# Shaping an antibody interface against a tetratricopeptide repeat protein

The target is a tetratricopeptide repeat protein from Bacillota, possibly one domain of it: MTKEQFKEALVEKIGGTSFGDEIIEELTVDFDPQKYAQNAKDKLDDRTGAILGWAHKYYENGEYAKAAAEYEKACVVMKALEAIK

The starting antibody Fv, numbered sequentially along each chain, is: VH: EVQLQESGPSLVKPSQTLSLTCSVTGVSIRGDIVNWIRKFPGNKFEYMGYITSSGSSSYNPSLKSRISFTRDTSKNQFYLKLNSVTTEDTATYYCAIRGGLIWGAGTTVTVSS VL: DVVMTQSPVSLPVSLGDQASISCRSSQSLLNIFGNNQLHWFLQKPGQSPKLLIYKASNRASGVPDRFSGSGSGTDFTFKISRVEAEDLGVYFCFQNFMVPITFGGGTKLEIK

Backbone model:
Amino acid sequence: MTKEQFKEALVEKIGGTSFGDEIIEELTVDFDPQKYAQNAKDKLDDRTGAILGWAHKYYENGEYAKAAAEYEKACVVMKALEAIK
Amino acid sequence: EVQLQESGPSLVKPSQTLSLTCSVTGVSIRGDIVNWIRKFPGNKFEYMGYITSSGSSSYNPSLKSRISFTRDTSKNQFYLKLNSVTTEDTATYYCAIRGGLIWGAGTTVTVSS
Amino acid sequence: DVVMTQSPVSLPVSLGDQASISCRSSQSLLNIFGNNQLHWFLQKPGQSPKLLIYKASNRASGVPDRFSGSGSGTDFTFKISRVEAEDLGVYFCFQNFMVPITFGGGTKLEIK
């Protein structure tokens, strides 16, 4: 898979929002044809930790709209994973 | 080969600001979240927070009033500032990416008169 | 915050013995990708953390096969099949399932 093919797959799944475009940049900037899939999975695992940590804090504080926004980011991460598989 | 290396002063006086640099080679800092972690004497770790690949920061609430993260993408470096230090801030400071799967070497900072 | 409980605090062994270290989390560490976000590292005095096992059971590059990890959800075990002198030091588990990243209290592996 080329960098262009990988980027196109990501744009199809998650492109067009500020967060989705941030993830596309994060996953493509250091593209390596042999390691890109594992690198992307490791980076998305890290992002998931940040997303879940904030969702939990917002939920515990009763800030449910903000918690929901974090869960929407988790959906973006899951869709990005489909472009890697 | 991805490498992270922390640098800064080894000794800081109480009430001063601690400034540390995380230098990254092998990957662009635009491609990773960077975590800052410190280890106190006695084998206790504290997560300090992170800075995202786009430059947004999130801090441990225990440090929020005193800590800031910045970066310089042209130098491929991340920076930590911790204000108003006390002897309780004596620790080894680490930067880490990939959720702690890749660590820097660590830099030891002593806060002492 | 996820609380990590690691035992024992000290593990005296003879060279060639098996060593076993337990790590428990206050909630499941199995994430939406199916990964147990529990990792093990060794730290010797004056050295950086050396990652040994990641995602519960995967050996990091260059780590001898006498090191292994197992477990899922909330209960995790780290084992050394035959302890060598170079294995002495303090072992830690940590989780990155969610921020803040949190750590076990450490297990000092030492000669009895």

All structures and binding outcomes here are computational predictions, and none has been measured.

## CDR-H2 and the VL contacts

What happens with VH tyrosine 50 to phenylalanine, VH serine 54 to glycine and VL glutamine 37 to arginine? The modelled interface improves, and this candidate becomes the working design. VL Gln37 only rested against target Asp45, whereas the positively charged arginine forms salt bridges with both Asp45 and Asp46. That may outweigh the hydrogen bonds given up from VH position 50 to target Trp54, where phenylalanine packs instead, and from VH position 54 to target Glu22.

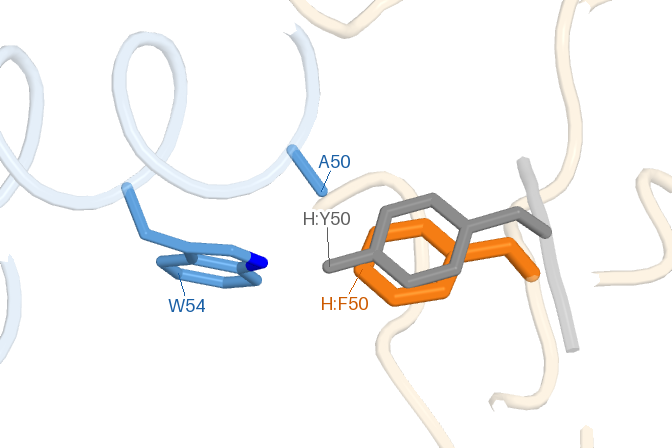
VH tyrosine 50 to phenylalanine, with the old side chain gray, the new one orange, and target Ala50 and Trp54 blue. Dashes in these pictures mark polar contacts in a single prediction; the text counts only contacts that most of the models share.

What about VH phenylalanine 50 to tyrosine and glycine 54 to serine, with VL arginine 37 to alanine and methionine 98 to glutamine? This candidate ranks worse. The VH hydrogen bonds return, and VL Gln98 still meets target Leu52, but alanine cannot pair with target Asp45 and Asp46. Those missing salt bridges are a likely cost.

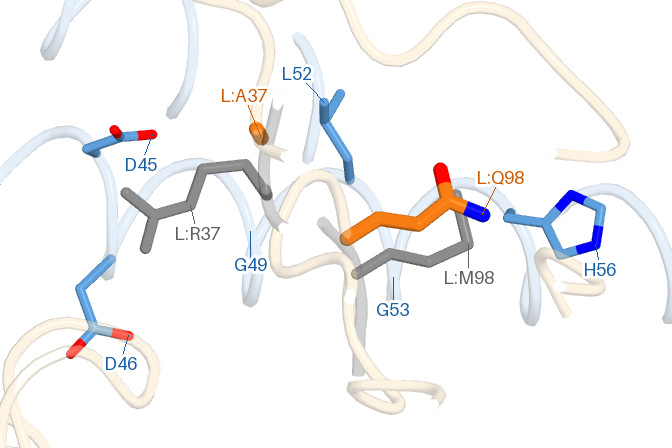
VL methionine 98 to glutamine and arginine 37 to alanine, with target Asp45, Asp46 and Leu52.

## The loops facing target Glu25 and Asp46

How does the working design respond to VH arginine 30 to proline and VH arginine 98 to proline? Predicted binding is sharply reduced. VH Pro98 removes a positive charge near target Lys43, but VH Pro30 gives up a salt bridge to target Glu25. Neighboring backbone hydrogen bonds to target Asp30 and Lys43 also disappear, suggesting that proline's rigid ring distorts CDR-H1.

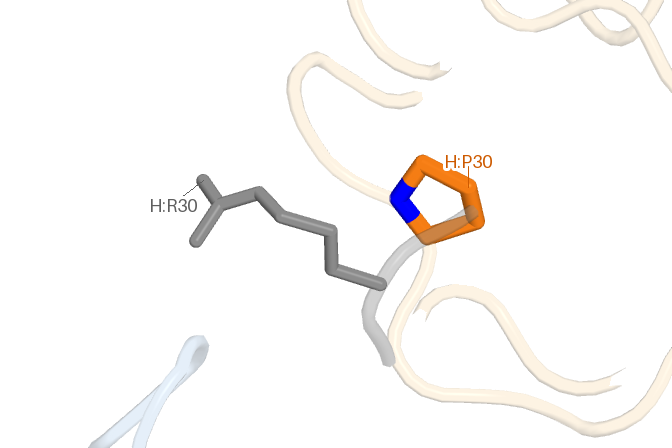
VH arginine 30 to proline, with the old binder laid onto the new pose.

What comes of VH glycine 54 to arginine, with VL arginine 37 to histidine and methionine 98 to asparagine? The candidate scores far below the working design. VH Arg54 gains a salt bridge to target Glu25, but VL His37, shorter and usually neutral, offers a hydrogen bond to target Asp45 in place of the aspartate salt bridges. VL Asn98 also leaves the hydrophobic target Leu52.

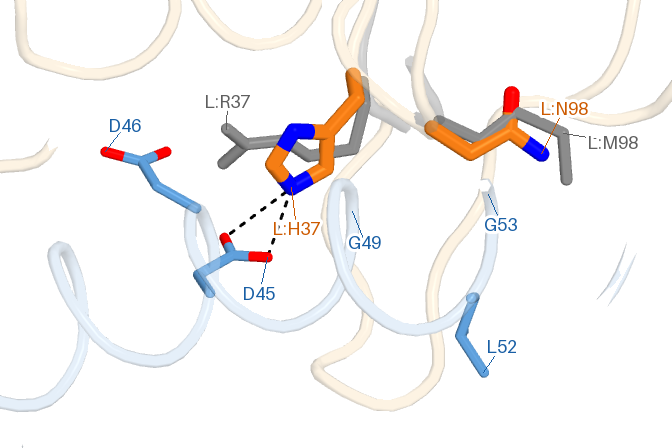
VL arginine 37 to histidine and methionine 98 to asparagine, with target Asp45, Asp46 and Leu52.

Where do VH isoleucine 33 to lysine and VL valine 99 to proline lead? The pair is expected to enhance affinity and joins the working design. VH Ile33 lay against target Arg47, while lysine makes a salt bridge to target Asp46. VL Pro99 has no backbone NH and loses valine's hydrogen bond to target Gly49, but it meets target Trp54 and forms a backbone hydrogen bond to Lys57. Either replacement could account for the gain.

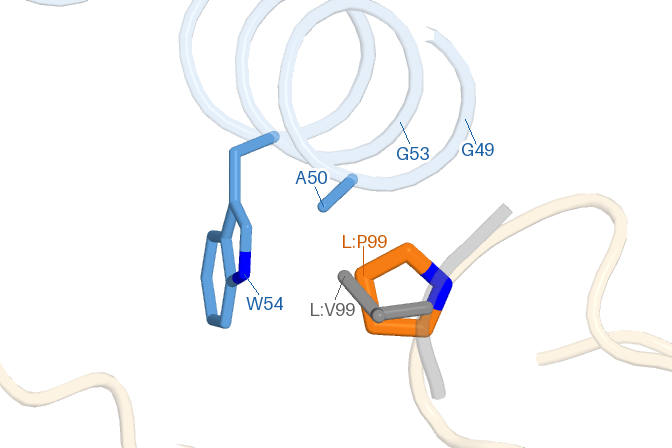
VL valine 99 to proline beside target Gly49, Ala50, Gly53 and Trp54.

## CDR-H1 and its neighbors

What follows from VH glycine 31 to aspartate and glycine 99 to isoleucine, plus VL isoleucine 32 to valine and arginine 37 to asparagine? The candidate ranks far worse, and no reliable placement on the target emerges. In the working design, the VH Gly31 backbone bonds to target Lys43 and VL Arg37 pairs with the target's aspartates. Disturbing these could matter, though there are no dependable new contacts to check.

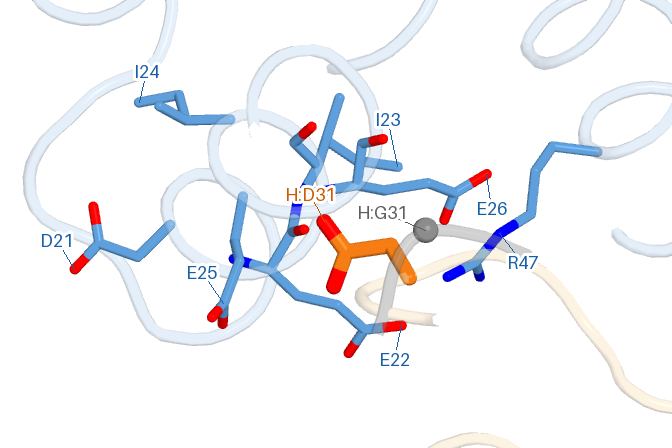
VH glycine 31 to aspartate, laid onto the earlier design's pose, with target Glu22, Glu25, Glu26 and Arg47.

How do VH serine 53 to asparagine and VL isoleucine 32 to leucine fare? The modelled interface deteriorates. The small hydroxyl of VH Ser53 links target Glu26 and Arg47, whereas the longer asparagine keeps Arg47 but turns to the backbone of Glu22. VL position 32 only grazes the target either way, so the serine replacement seems the likelier cause.

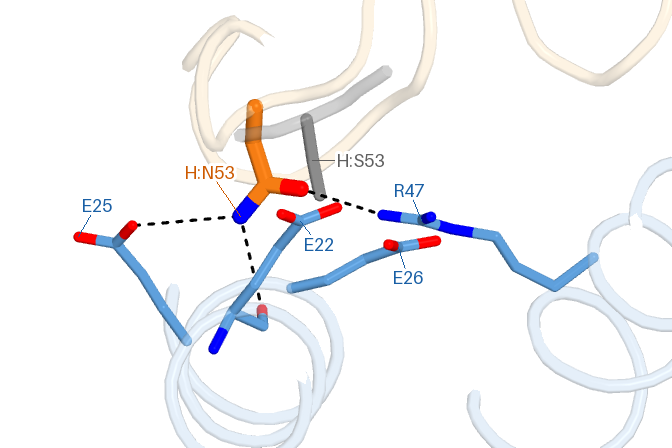
VH serine 53 to asparagine among target Glu22, Glu25, Glu26 and Arg47.

What if VH takes valine 27 to leucine, glycine 31 to arginine and tyrosine 59 to phenylalanine? Affinity is expected to fall steeply. VH Leu27 loses valine's contact with target Asp30, and VH Arg31 leans on target Val29 without the backbone bond to Lys43. VH Phe59 makes no lasting contact. VH Ser28 and Lys33 also lose their partners, which suggests that added bulk unseats the loop.

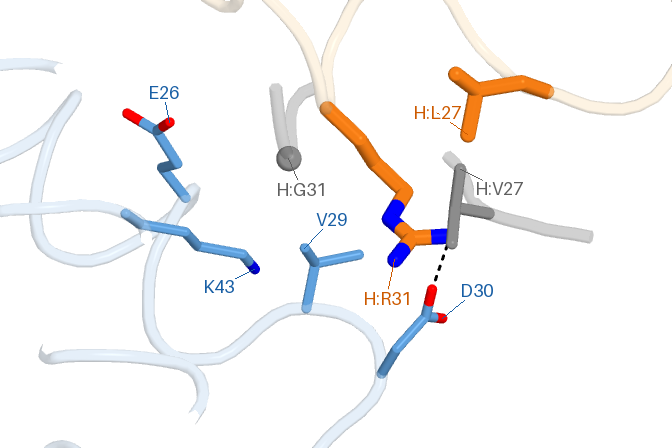
VH glycine 31 to arginine and valine 27 to leucine, with target Val29, Asp30 and Lys43.

And VH glycine 31 to leucine, lysine 33 to tyrosine, phenylalanine 50 to valine and threonine 52 to serine? This set scores far below the working design, and the antibody shifts on the target. VH Tyr33 trades the salt bridge to target Asp46 for contacts with Ala50, Ile51, Trp54 and Glu70, while VH Val27, Ser28 and Ser52 lose their holds. The new packing apparently cannot replace the original anchors.

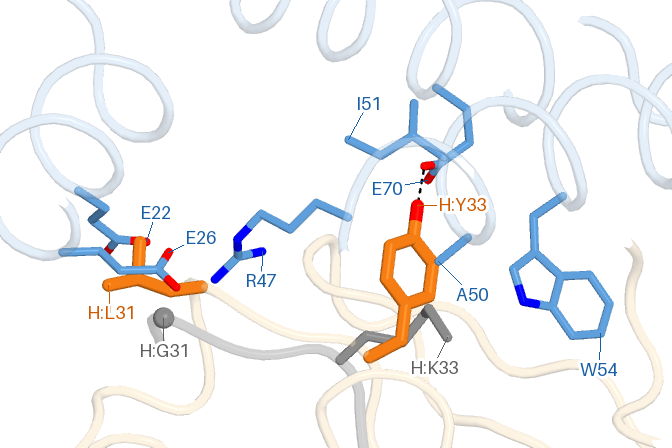
VH lysine 33 to tyrosine and glycine 31 to leucine near target Glu26, Trp54 and Glu70, with the old binder laid onto the new pose.

## CDR-H3 and the VL loops

What is the effect of VH glycine 99 to leucine, with VL arginine 37 to serine and proline 100 to lysine? Predicted binding is greatly reduced, and the complex is too uncertain to read. VH Gly99 and VL Pro100 hardly touched the target but may help shape their loops. Serine also lacks the charge that VL Arg37 presents to target Asp45 and Asp46.

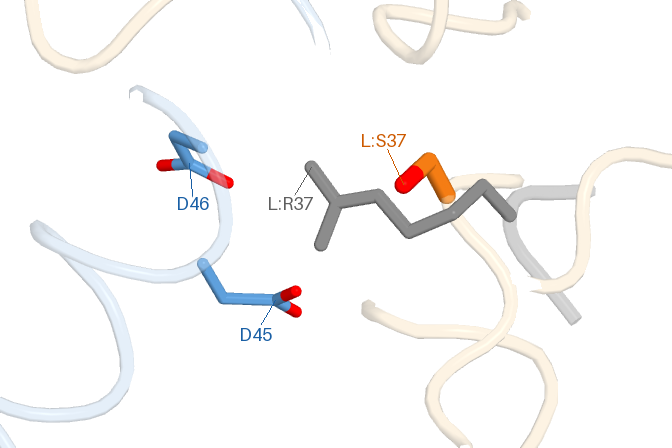
VL arginine 37 to serine beside target Asp45 and Asp46.

How about VH serine 58 to tyrosine and glycine 99 to asparagine, with VL phenylalanine 97 to glutamine and proline 99 to leucine? The modelled interface deteriorates badly. VH Asn99 bonds to the backbone of target Asp46, but VH Lys33 loses its salt bridge there, perhaps through crowding. VL Leu99 meets target Gly53 in place of proline's contacts with Ala50, Trp54 and Lys57.

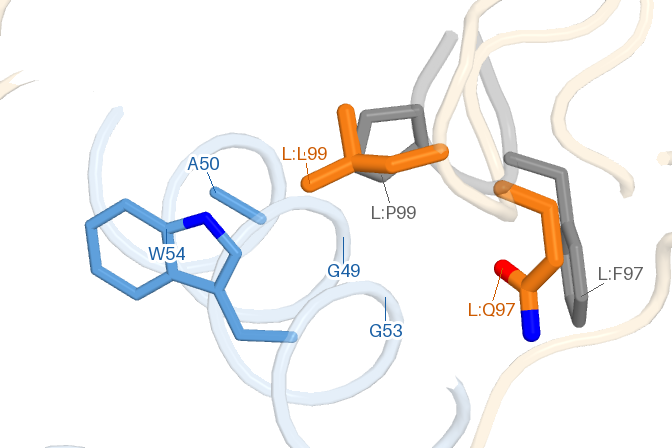
VL proline 99 to leucine and phenylalanine 97 to glutamine, with target Gly49, Gly53 and Trp54.

What do VH phenylalanine 50 to tyrosine and leucine 101 to lysine do alongside VL phenylalanine 33 to leucine and asparagine 35 to serine? The candidate ranks better and becomes the working design. VH Leu101 had no stable partner, whereas lysine forms a salt bridge with target Asp42. VL Leu33 settles on target Leu52, giving up phenylalanine's broader contacts, and VL Ser35 drops a hydrogen bond to target Asp45. The added charge pair plausibly helps, although its effect is not isolated.

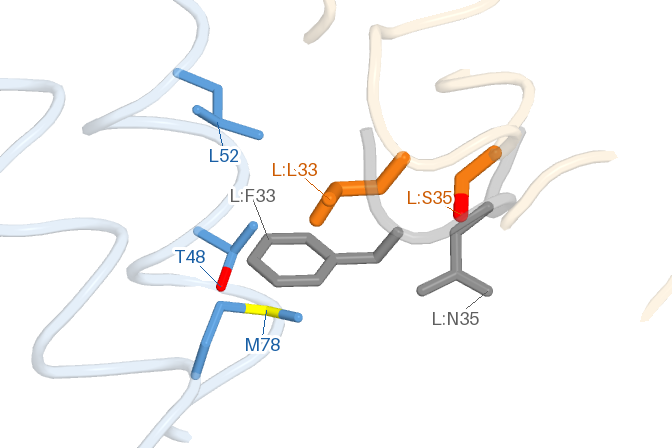
VL phenylalanine 33 to leucine and asparagine 35 to serine near target Thr48, Leu52 and Met78, with the old binder laid onto the new pose.

What results from VH lysine 33 to isoleucine and glycine 54 to alanine, with VL methionine 98 to glutamine? Predicted binding is reduced. VH Ile33 returns to target Arg47, forfeiting the Asp46 salt bridge, and VH Ala54 loses glycine's backbone bond to target Glu22. A new hydrogen bond from VL Gln98 to target His56 seems too little to compensate.

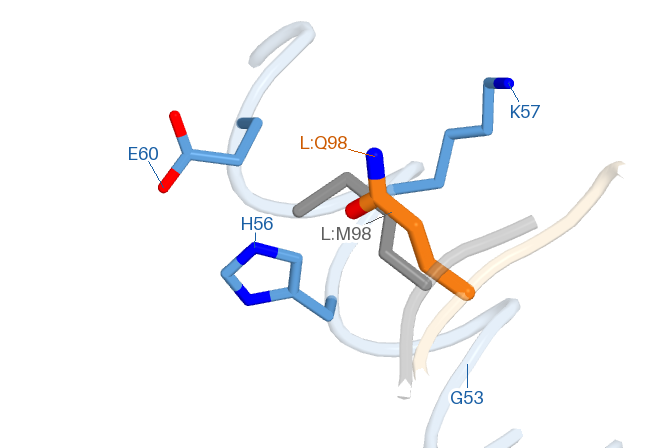
VL methionine 98 to glutamine near target Gly53, His56, Lys57 and Glu60.

Where does VH lysine 101 to proline, with VL isoleucine 32 to phenylalanine and arginine 37 to glycine, leave the antibody? It ranks far worse, with no trustworthy arrangement of the complex. The side chains that paired with target Asp42 and Asp45 are both gone, a plausible cause. Whether phenylalanine fits where VL Ile32 met target Leu52 and Tyr71 remains open.

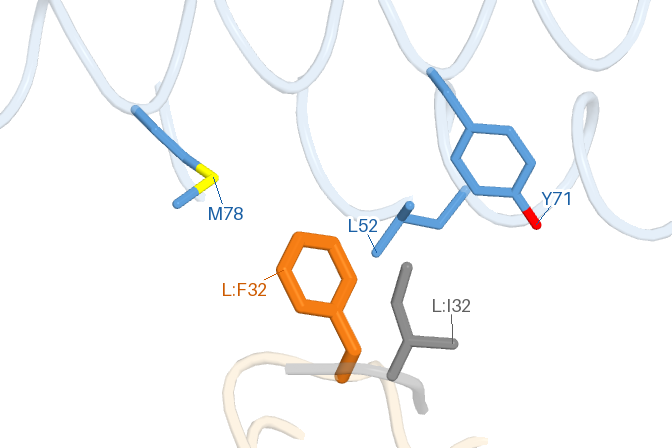
VL isoleucine 32 to phenylalanine beside target Leu52, Tyr71 and Met78.

## The VH contacts around target Asp30, Lys43 and Arg47

What happens with VH serine 28 to aspartate, glycine 31 to arginine and serine 53 to histidine, plus VL methionine 98 to threonine? These are expected to reduce affinity greatly, and the antibody cannot be placed with confidence. All three VH replacements enlarge small residues that hydrogen-bonded to target Asp30, Lys43, Glu26 or Arg47, so crowding is a reasonable guess.

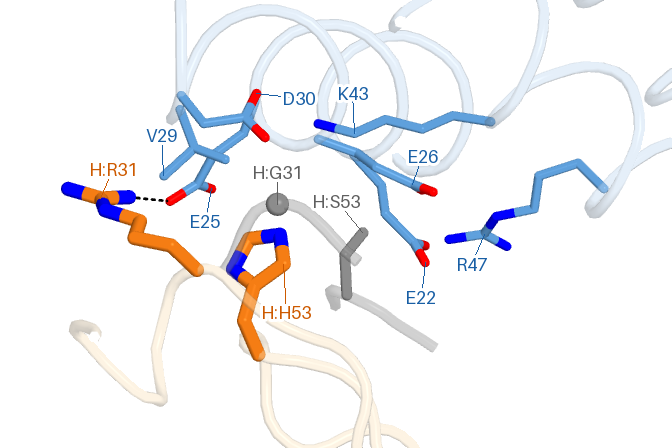
VH glycine 31 to arginine and serine 53 to histidine, with target Glu26, Lys43 and Arg47.

How do VH glycine 31 to aspartate and serine 58 to histidine combine with VL proline 100 to tyrosine? The candidate scores far below the working design and has no dependable pose. Aspartate at VH position 31 may be repelled by target Glu26 and Asp30, and histidine may not reproduce the hydrogen bond from VH Ser58 to target Trp54.

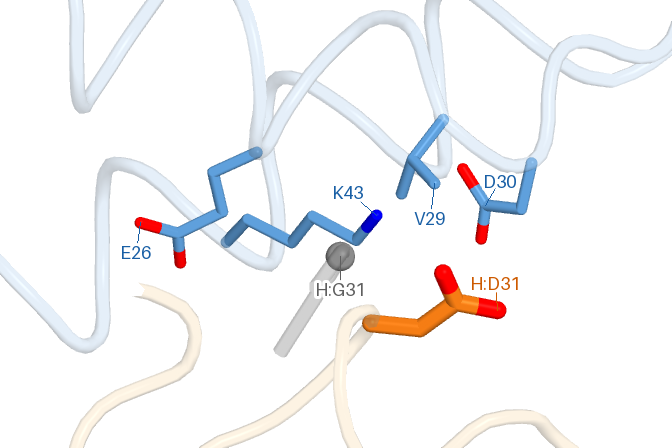
VH glycine 31 to aspartate near target Glu26, Val29, Asp30 and Lys43.

What about VH glycine 31 to isoleucine, serine 53 to aspartate and serine 58 to methionine? The modelled interface deteriorates sharply, and the antibody moves. Hydrogen bonds from these positions to target Lys43, Glu26, Arg47 and Trp54 vanish, and of the three only VH Met58 stays in contact. Repulsion between VH Asp53 and target Glu26 may contribute.

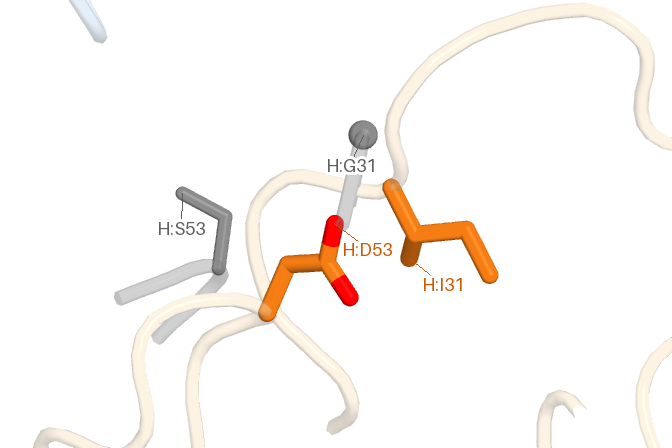
VH glycine 31 to isoleucine and serine 53 to aspartate, with the old binder laid onto the new pose.

What comes of VH serine 28 to glycine and lysine 33 to arginine, with VL leucine 33 to glutamate? Predicted binding is much reduced. VH Arg33 preserves the salt bridge to target Asp46, but CDR-H1 rearranges its contacts and loses its links to target Glu25 and Lys43. VL Glu33 also sets a charge against hydrophobic target Leu52, probably a poorer match than leucine.

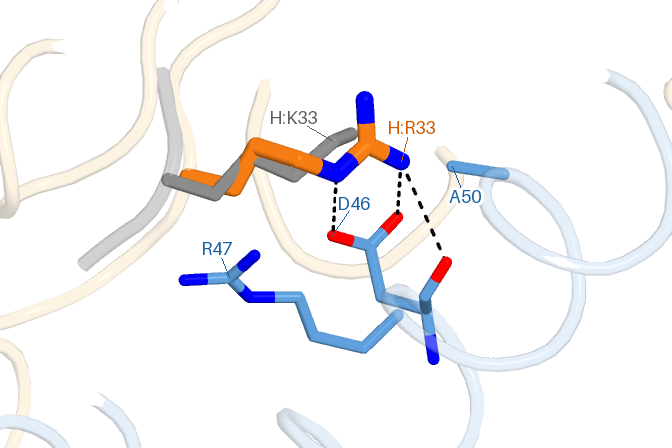
VH lysine 33 to arginine beside target Asp46, Arg47 and Ala50.

## The whole interface

The best design overall, which ranks far better than the start and has a confidently predicted interface, is: VH: EVQLQESGPSLVKPSQTLSLTCSVTGVSIRGDKVNWIRKFPGNKFEYMGYITSGGSSSYNPSLKSRISFTRDTSKNQFYLKLNSVTTEDTATYYCAIRGGKIWGAGTTVTVSS VL: DVVMTQSPVSLPVSLGDQASISCRSSQSLLNILGSNRLHWFLQKPGQSPKLLIYKASNRASGVPDRFSGSGSGTDFTFKISRVEAEDLGVYFCFQNFMPPITFGGGTKLEIK

It carries VH isoleucine 33 to lysine, serine 54 to glycine and leucine 101 to lysine, with VL phenylalanine 33 to leucine, asparagine 35 to serine, glutamine 37 to arginine and valine 99 to proline. VH position 50 is back to tyrosine.

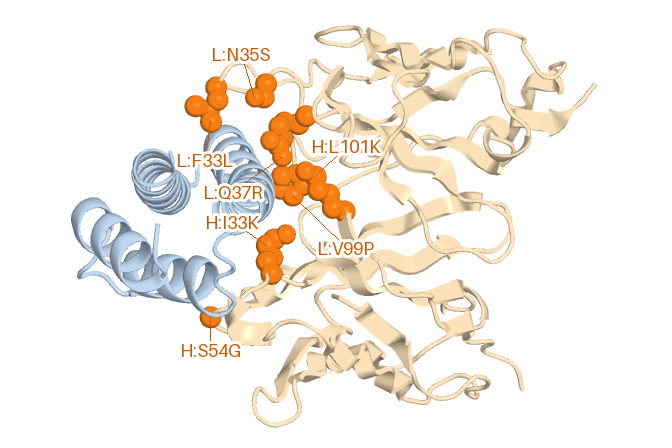
The final complex, with the target pale blue, the binder pale orange and side chains that differ from the start as orange spheres.

Every candidate combines replacements, so lessons about single positions are inferences. Above all, the predictions favor positive side chains facing the target's acidic helical patch: VH Lys101 at Asp42, VL Arg37 and Lys55 at Asp45, and VH Lys33 at Asp46. Elsewhere, VH Arg30 pairs with target Glu25.

They also favor small residues where the VH loops hydrogen-bond to the target: Ser28, Gly31, Ser53, Gly54, Ser58 and Gly99. Nonpolar side chains suit the target stretch from Ala50 to Lys57, supplied by VL Ile32, Leu33, Phe97, Met98 and Pro99, with either tyrosine or phenylalanine at VH position 50.

The predictions disfavor every candidate that replaces VH Gly31, VH Ser53 or VL Arg37, as well as the one that puts proline into CDR-H1. Positive charge alone is not enough, since candidates with arginine at VH position 31, 33 or 54 all rank far worse. The favored designs add charge where it reaches a target aspartate while leaving the CDR-H1 backbone contacts in place.